Scientist: The target is the heme NO binding protein from Flavobacteriia: MKGIVFTEFLQMVEDAHDYELVDQIINDVDPESEGVYTAVGTYSHTEIVALVVAYAQRSEQEVGEVLRKFGHHLLMVFHKSYPEFFEPNPTAFDLFSSIDNYIHIEVAKLYPDAELPRFEINKKTSGEMVMTYTSERKMSDLALGLIEKTLEHYKEDANIQRDFLNEDGSLVRFTITAQ

The starting nanobody, numbered sequentially, is: QVQLVESGGGLVQAGDSLRLSCAASGRTDILFAMAWFRQAPGKEREFVAAIERKSNVSYYADSVRGRFTISKDNAKNTVNLRMNSLKSEDTAIYYCAARKKGSYYYLYDPDDYDYWGQGTQVTVSS

In silico complex, binder last:
């Protein structure tokens, strides 16, 4: 996991609550980093999962709910930090189509050791998009949050169908239907 | 605290369409999702479809995907199931259910649902 994921997760917690809760979560986890992250640093996946679990417990939320909210936060961070990923894409469906064939390629050039999920486009029309999420990290709730916020950012009403294609959550199909 | 009332069941022919409705009343603000389950004679209750209350996210069993559509009307606190291209194996009692918890991995487990309607019969003749 890149350090920006950690700094933005903790920033989301601070924005929703205060720095005292951020300190409490860090203390609960006692991470190897001691809660000190750099944007370009690489840190354990288990460390971000532990921070998410600790926040979920203290805020009385489900882990999936926290990941989904984090997806909402991250989309706006990506828009602010990487406007070049959004500018060529006038619709949410155009942006989703560019994830694997453009955005992830550019991210891999900047961060060669990044572990990126795969988004295969199975269908795209003006009214419907079908894409399949594949990841060993099993964070389809984070992906769902990113999708939801993207649609909101583009001011597009849509229904989202999420299909778990296996039991472990590593293979998930999203069907997005314009309203 | 939450009451669920189904309507719209009946007898139809294979290939026909049917629309079920579920009206929720009481403390509906605490609900995460509403769902349809069905039970054929001699079989276990099985998941059909679910929809989240506060978002536009839906879920379907493989057996109904592409044929059934779940939708909601937030103003009326209703959830609808439109069933197209009905088959004889769709014959069952259809139950509306609702749940408070937002666990995404177990939306299809009937044991995780807190509130149930009394059911409505759907019979599909050949």
């Amino acid at each position: 996991m890149k350090g920006i994921v950690f700094t933005e997760f903790l920033q989301m917690v601070e924005d929703a609550h205060d720095y005292e809760l951020v300190d409490q979560i860090i203390n609960d986890v006692d991470p190897e980093s001691e809660g000190v992250y750099t944007a370009v640093g690489t840190y354990s996946h288990t460390e971000i999962v532990a921070l998410v679990v600790a926040y979920a417990q203290r805020s009385e939320q489900e882990v999936g709910e926290v990941l989904r909210k984090f997806g909402h936060h991250l989309l706006m961070v990506f828009h602010k930090s990487y406007p070049e990923f959004f500018e060529p894409n006038p619709t949410a469906f155009d942006l989703f189509s560019s994830i694997d064939n453009y955005i992830h390629i550019e991210v891999a050039k900047l961060y060669p050791d990044a572990e990126l999920p795969r988004f295969e486009i199975n269908k795209k029309t003006s009214g419907e998009m079908v894409m399949t999420y594949t990841s060993e990290r099993k964070m389809s709730d984070l992906a769902l949050g990113l999708i939801e916020k993207t649609l909101e950012h583009y001011k597009e009403d849509a229904n989202i169908q999420r299909d778990f294609l296996n039991e472990d959550g590593s293979l998930v199909r999203f069907t997005i239907t314009a309203q | 605290q939450v009451q669920l009332v189904e309507s719209g069941g009946g007898l139809v022919q294979a290939g026909d369409s049917l629309r079920l409705s579920c009206a929720a009343s009481g403390r509906t603000d605490i609900l995460f999702a509403m769902a349809w389950f069905r039970q054929a004679p001699g079989k276990e209750r099985e998941f059909v479809a679910a929809i989240e209350r506060k978002s536009n996210v839906s879920y379907y069993a493989d057996s109904v995907r592409g044929r059934f559509t779940i939708s909601k009307d937030n103003a009326k606190n209703t959830v609808n199931l439109r069933m197209n291209s009905l088959k004889s194996e769709d014959t069952a009692i259809y139950y509306c259910a609702a749940r408070k918890k937002g666990s995404y991995y177990y939306l299809y487990d009937p044991d995780d649902y807190d509130y149930w309607g009394q059911g409505t019969q759907v019979t599909v003749s050949s």

Colleague: All structures and binding changes here are computational predictions, not observations.

Scientist: Suppose I claim that the nanobody with S55L, S58N and Y105P is a better binder. Do you agree?

Colleague: I disagree; it is predicted to bind far worse. Originally, binder Ser55 hydrogen-bonds to target Arg68, Ser58 pairs backbones with target Ile160 and Arg162, and Tyr105 rests against target Phe164. The variant cannot be placed reliably, so no single mutation takes the blame.

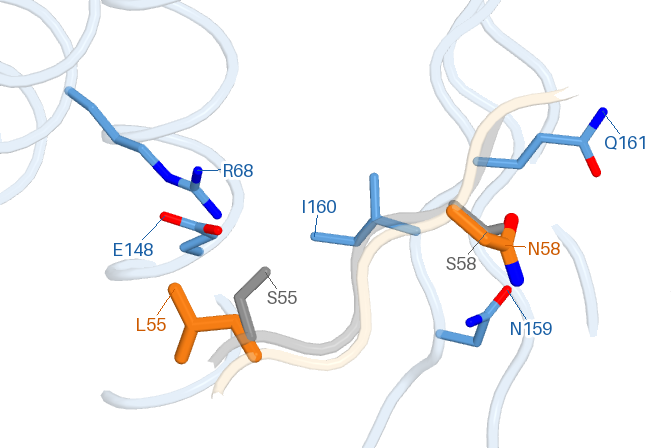
S58N and S55L, with old side chains gray, new ones orange, and target residues, including Arg68 and Ile160, blue. Only one of the repeated predictions is pictured each time, with dashes for its possible hydrogen bonds; only those that persist from model to model count as bonds in the text.

Scientist: How is binding affected by S58T, G102Y and Y105K?

Colleague: Positively, by prediction, and this becomes the parent sequence. Thr58 keeps the backbone pairing. Gly102 only grazes target Glu62, whereas Tyr102 lies across target Glu62, Gly64, Glu65 and Arg68 and hydrogen-bonds to Asp141. Lys105 gives up target Phe164, which binder Tyr104 picks up, and binder Val57 loses target Ile160. The new ring plausibly drives the gain, though its effect isn't isolated.

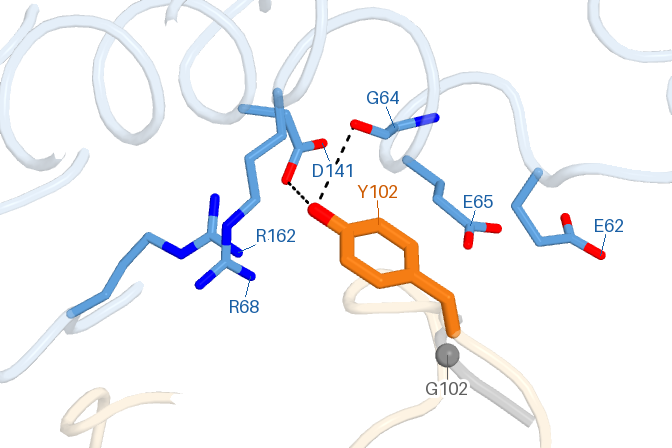
G102Y beside target Glu62, Gly64, Glu65, Arg68 and Asp141.

Scientist: Is V57Y with Y59D favourable or unfavourable?

Colleague: Strongly unfavourable in the prediction, with no dependable binding arrangement. In the parent sequence, Val57 touches target Leu144, while Tyr59 hydrogen-bonds to target Arg162 and leans on it and Phe164. Tyrosine may crowd position 57, and aspartate lacks the ring's reach at 59.

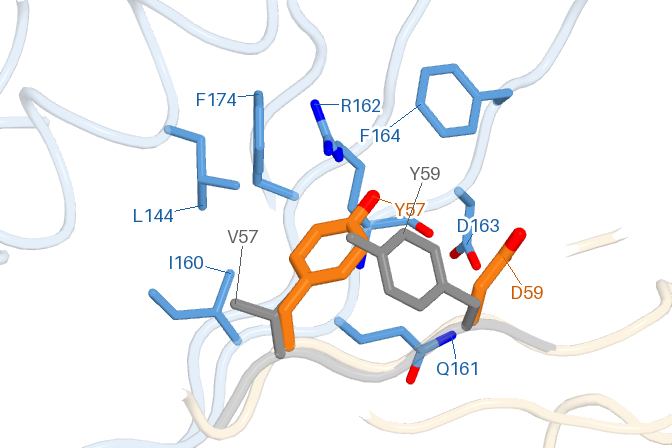
V57Y and Y59D overlaid on the earlier pose, near target Leu144, Arg162 and Phe164.

Scientist: If F32S and Y102W were the only differences from the parent sequence, would binding stay the same?

Colleague: No, it is expected to fall sharply. Neither residue at binder position 32 has a steady target contact. Trp102 merely brushes target Glu62, losing tyrosine's broad packing and its bond to target Asp141. Being aromatic may not suffice there, although F32S could contribute indirectly.

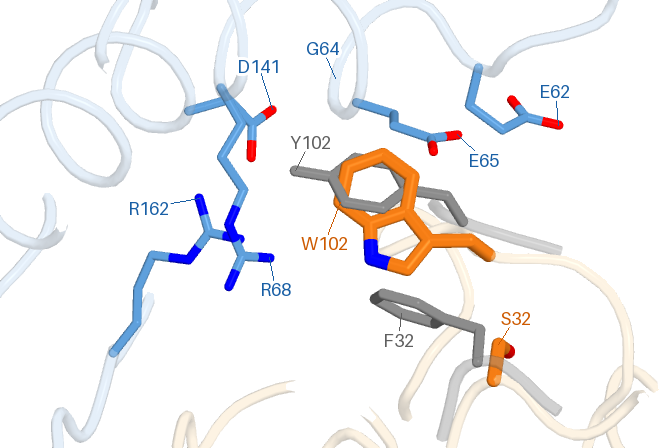
Y102W and F32S, with target Glu62, Glu65, Arg68 and Asp141.

Scientist: Can R53M with Y104G be regarded as beneficial for engaging the target?

Colleague: Yes, predicted binding improves, and both are carried forward. Binder position 53 has no steady contact before or after. Tyr104 sits against target Asp141, Arg162 and Phe164, which Gly104 hardly reaches, so the contacts don't explain the gain. Glycine might let the CDR3 loop settle more comfortably, but Met53 could also matter.

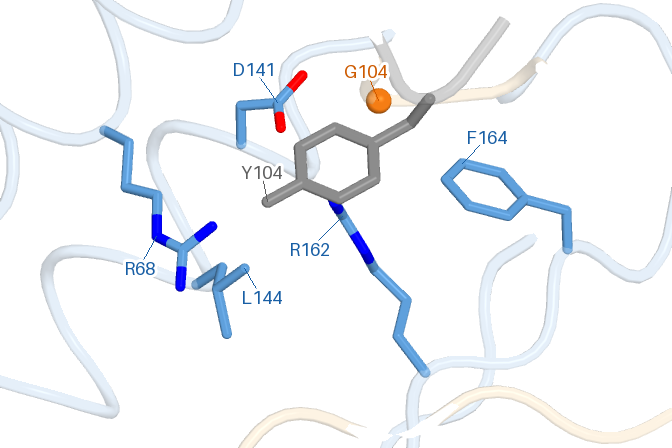
Y104G near target Asp141, Arg162 and Phe164.

Scientist: Say the Y59R design binds better than the parent sequence. Agree or disagree?

Colleague: Disagree; computed binding is far worse, and no convincing complex emerges. Binder Tyr59 offers target Arg162 both a packing surface and a hydrogen bond. Arginine would put one positive charge beside another, a likely source of trouble.

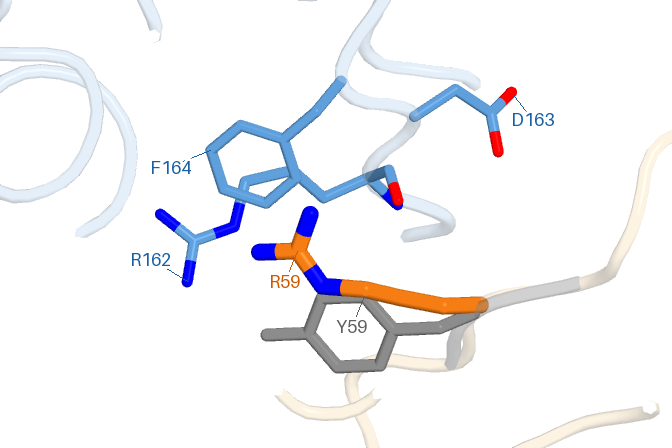
Y59R overlaid on the earlier pose, beside target Arg162, Asp163 and Phe164.

Scientist: How do F32M and Y102L affect binding?

Colleague: Very negatively, the predictions say. Met32 just reaches target Glu65, and binder Ser103 gains a backbone hydrogen bond to target Glu62. But Leu102 only skims target Glu62, Glu65 and Arg68, and has no hydroxyl for Asp141. This charged patch probably suits a flat ring with a polar tip better than a branched hydrocarbon.

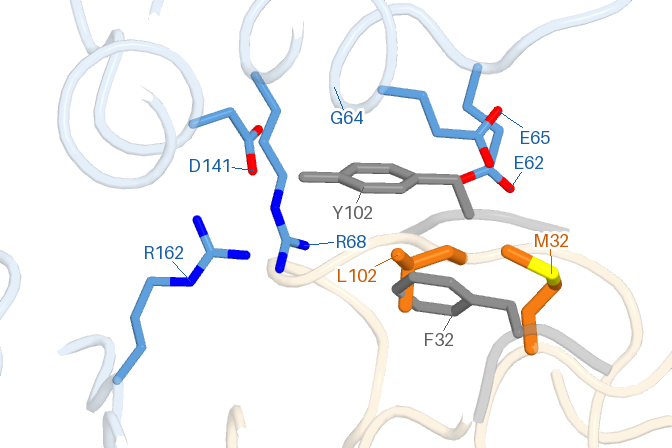
Y102L and F32M, with target Glu62, Glu65, Arg68 and Asp141.

Scientist: Would you call L107I favourable or unfavourable?

Colleague: Favourable as modelled, and it joins the parent sequence. Neither side chain holds a steady target contact, but binder Lys105 gains a hydrogen bond to the backbone of target Glu167, and binder Tyr108 gains one to that of target Phe164. Isoleucine branches closer to the backbone, which may shape the loop so that its neighbours reach the target.

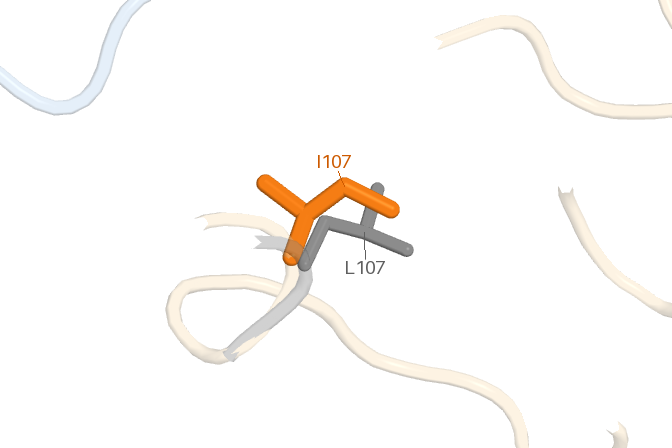
L107I, with no target residue close enough to draw.

Scientist: With only Y102K, K105N and Y108F changed, would binding remain the same?

Colleague: No, predicted binding drops steeply. Lys102 keeps only target Glu65 from tyrosine's patch. Asn105 bonds to target Asp141 instead of Glu167, and Phe108 loses the bond to target Phe164, scarcely touching it. New packing by binder Tyr59 and Lys101 doesn't compensate. A positive charge at 102 seems a poor substitute for the ring, despite the acidic surroundings, though the three effects are entangled.

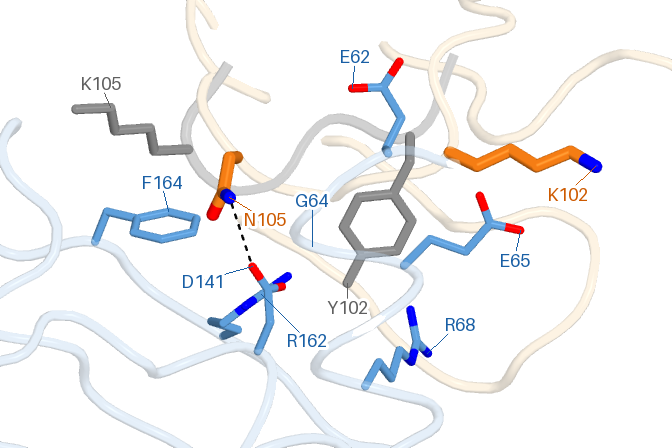
Y102K and K105N among target Glu65, Arg68, Asp141 and Phe164.

Scientist: Can Y102G, G104Y and I107S together be considered beneficial?

Colleague: No, they are predicted to be highly detrimental. Gly102 loses the ring's packing and its bonds to target Arg68 and Asp141, while Tyr104 only grazes target Glu62. Ser107 still makes no steady contact, and binder Lys105 and Tyr108 lose their bonds to the target backbone. Tyrosine two positions along apparently cannot do the same job.

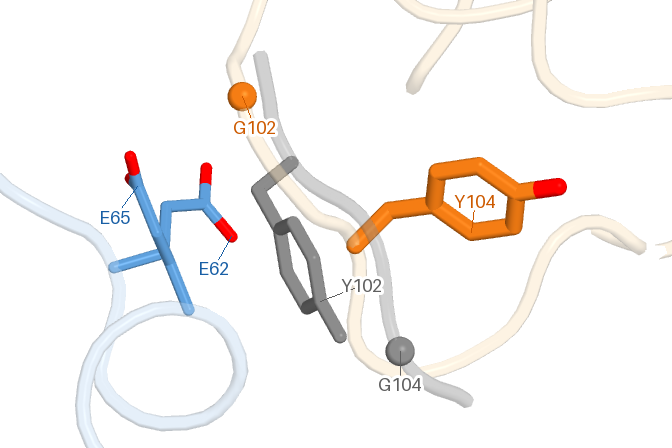
Y102G and G104Y, with the old binder laid onto the new pose near target Glu62 and Glu65.

Scientist: My claim is that Y108F alone makes a better binder. Do you agree?

Colleague: No, it is expected to bind worse. Phe108 still rests on target Phe164 but lacks the hydroxyl that bonds to its backbone. Binder Tyr102 also loses its bond to target Arg68, while binder Tyr59 and Arg65 gain some packing. That suggests the hydroxyl adds something beyond the ring.

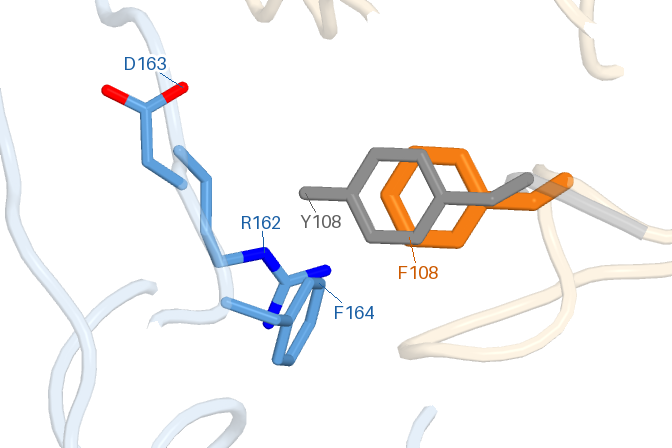
Y108F beside target Arg162, Asp163 and Phe164.

Scientist: How does binding respond to Y59D with K101R?

Colleague: Very negatively in the computation, which finds no trustworthy placement. In the parent sequence, Lys101 forms a salt bridge with target Glu62, and Tyr59 holds target Arg162. K101R preserves the charge, so I suspect Y59D more. Neither charge has fared well at 59, pointing to a need for tyrosine's shape.

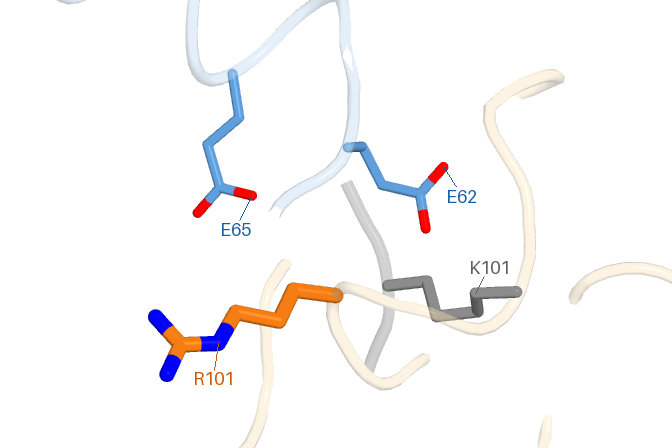
K101R overlaid on the earlier pose, near target Glu62 and Glu65.

Scientist: Tell me whether G104L is favourable or unfavourable.

Colleague: Markedly unfavourable for predicted binding. Leu104 settles against target Phe164, which glycine hardly touches, but binder Lys105 loses its own packing there. A side chain at 104 may compete for that space or restrict the loop's turn.

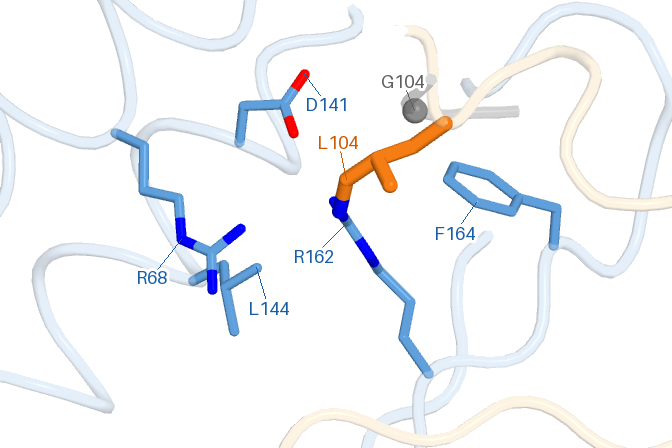
G104L near target Asp141, Arg162 and Phe164.

Scientist: If N56E, G104Q and Y108L were the only changes, would binding hold steady?

Colleague: No, it is predicted to decrease greatly, and the fit becomes uncertain. Binder Asn56 bonds to the backbone of target Ala158, touches Asn159 and pairs backbones with Ile160. Glutamate's side chain cannot donate a hydrogen bond, glutamine adds bulk at 104, and leucine removes the ring and hydroxyl at 108. Any of these could matter.

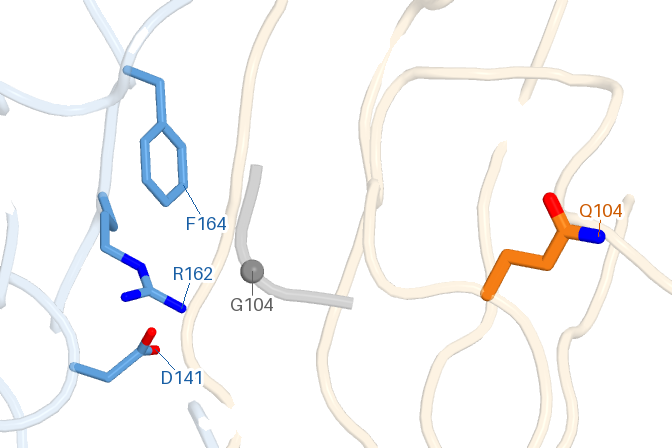
G104Q overlaid on the earlier pose, near target Asp141, Arg162 and Phe164.

Scientist: Can E52T be counted as beneficial?

Colleague: No, it is modelled as severely detrimental, with no reliable bound arrangement. Binder Glu52 forms a salt bridge with target Arg68. Threonine is shorter and uncharged, so losing that pairing is the likely cause.

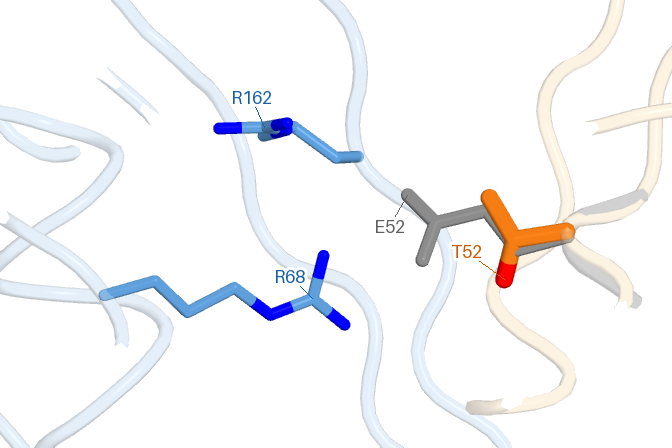
E52T overlaid on the earlier pose, beside target Arg68 and Arg162.

Scientist: Which design is best overall?

Colleague: The one carrying R53M, S58T, G102Y, Y104G, Y105K and L107I. It is predicted to bind far better than the start, with a confidently modelled interface: QVQLVESGGGLVQAGDSLRLSCAASGRTDILFAMAWFRQAPGKEREFVAAIEMKSNVTYYADSVRGRFTISKDNAKNTVNLRMNSLKSEDTAIYYCAARKKYSGKYIYDPDDYDYWGQGTQVTVSS

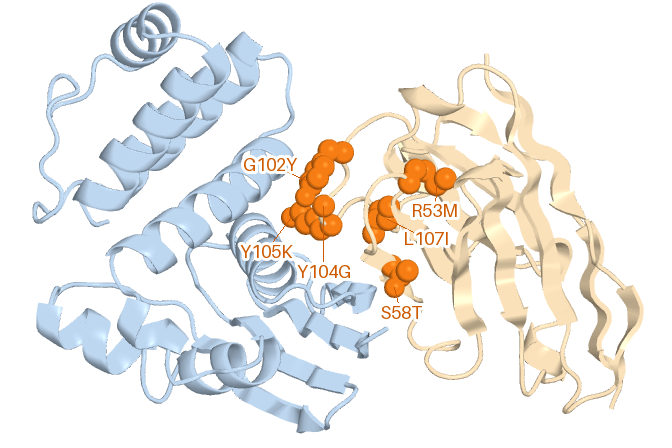
The final complex, with the target pale blue, the binder pale orange, and side chains that differ from the start as orange spheres.

Scientist: What does this target want from a binder?

Colleague: The predictions favour a CDR2 that runs alongside the target strand, with binder Asn56 and Thr58 pairing backbones with target Ile160 and Arg162. Around that, they favour acidic Glu52 and the Ser55 hydroxyl facing target Arg68, compact Val57 against target Leu144, and Tyr59 on target Arg162. The binder's framework adds Tyr60 against target Gln161 and Arg65 opposite target Asp163.

In CDR3, they favour Tyr102, with its ring across the target helix and a hydrogen bond to target Asp141, beside positively charged Lys101 at target Glu62. Binder Lys105 and Tyr108 supply hydrogen bonds to the target backbone, while Gly104 and Ile107 probably help through loop shape.

They argue against removing the charge at binder position 52, introducing one at 59, adding bulk at 104 or dropping the hydroxyl at 108. Every design replacing Tyr102 also has far weaker predicted binding, though each carries other mutations too.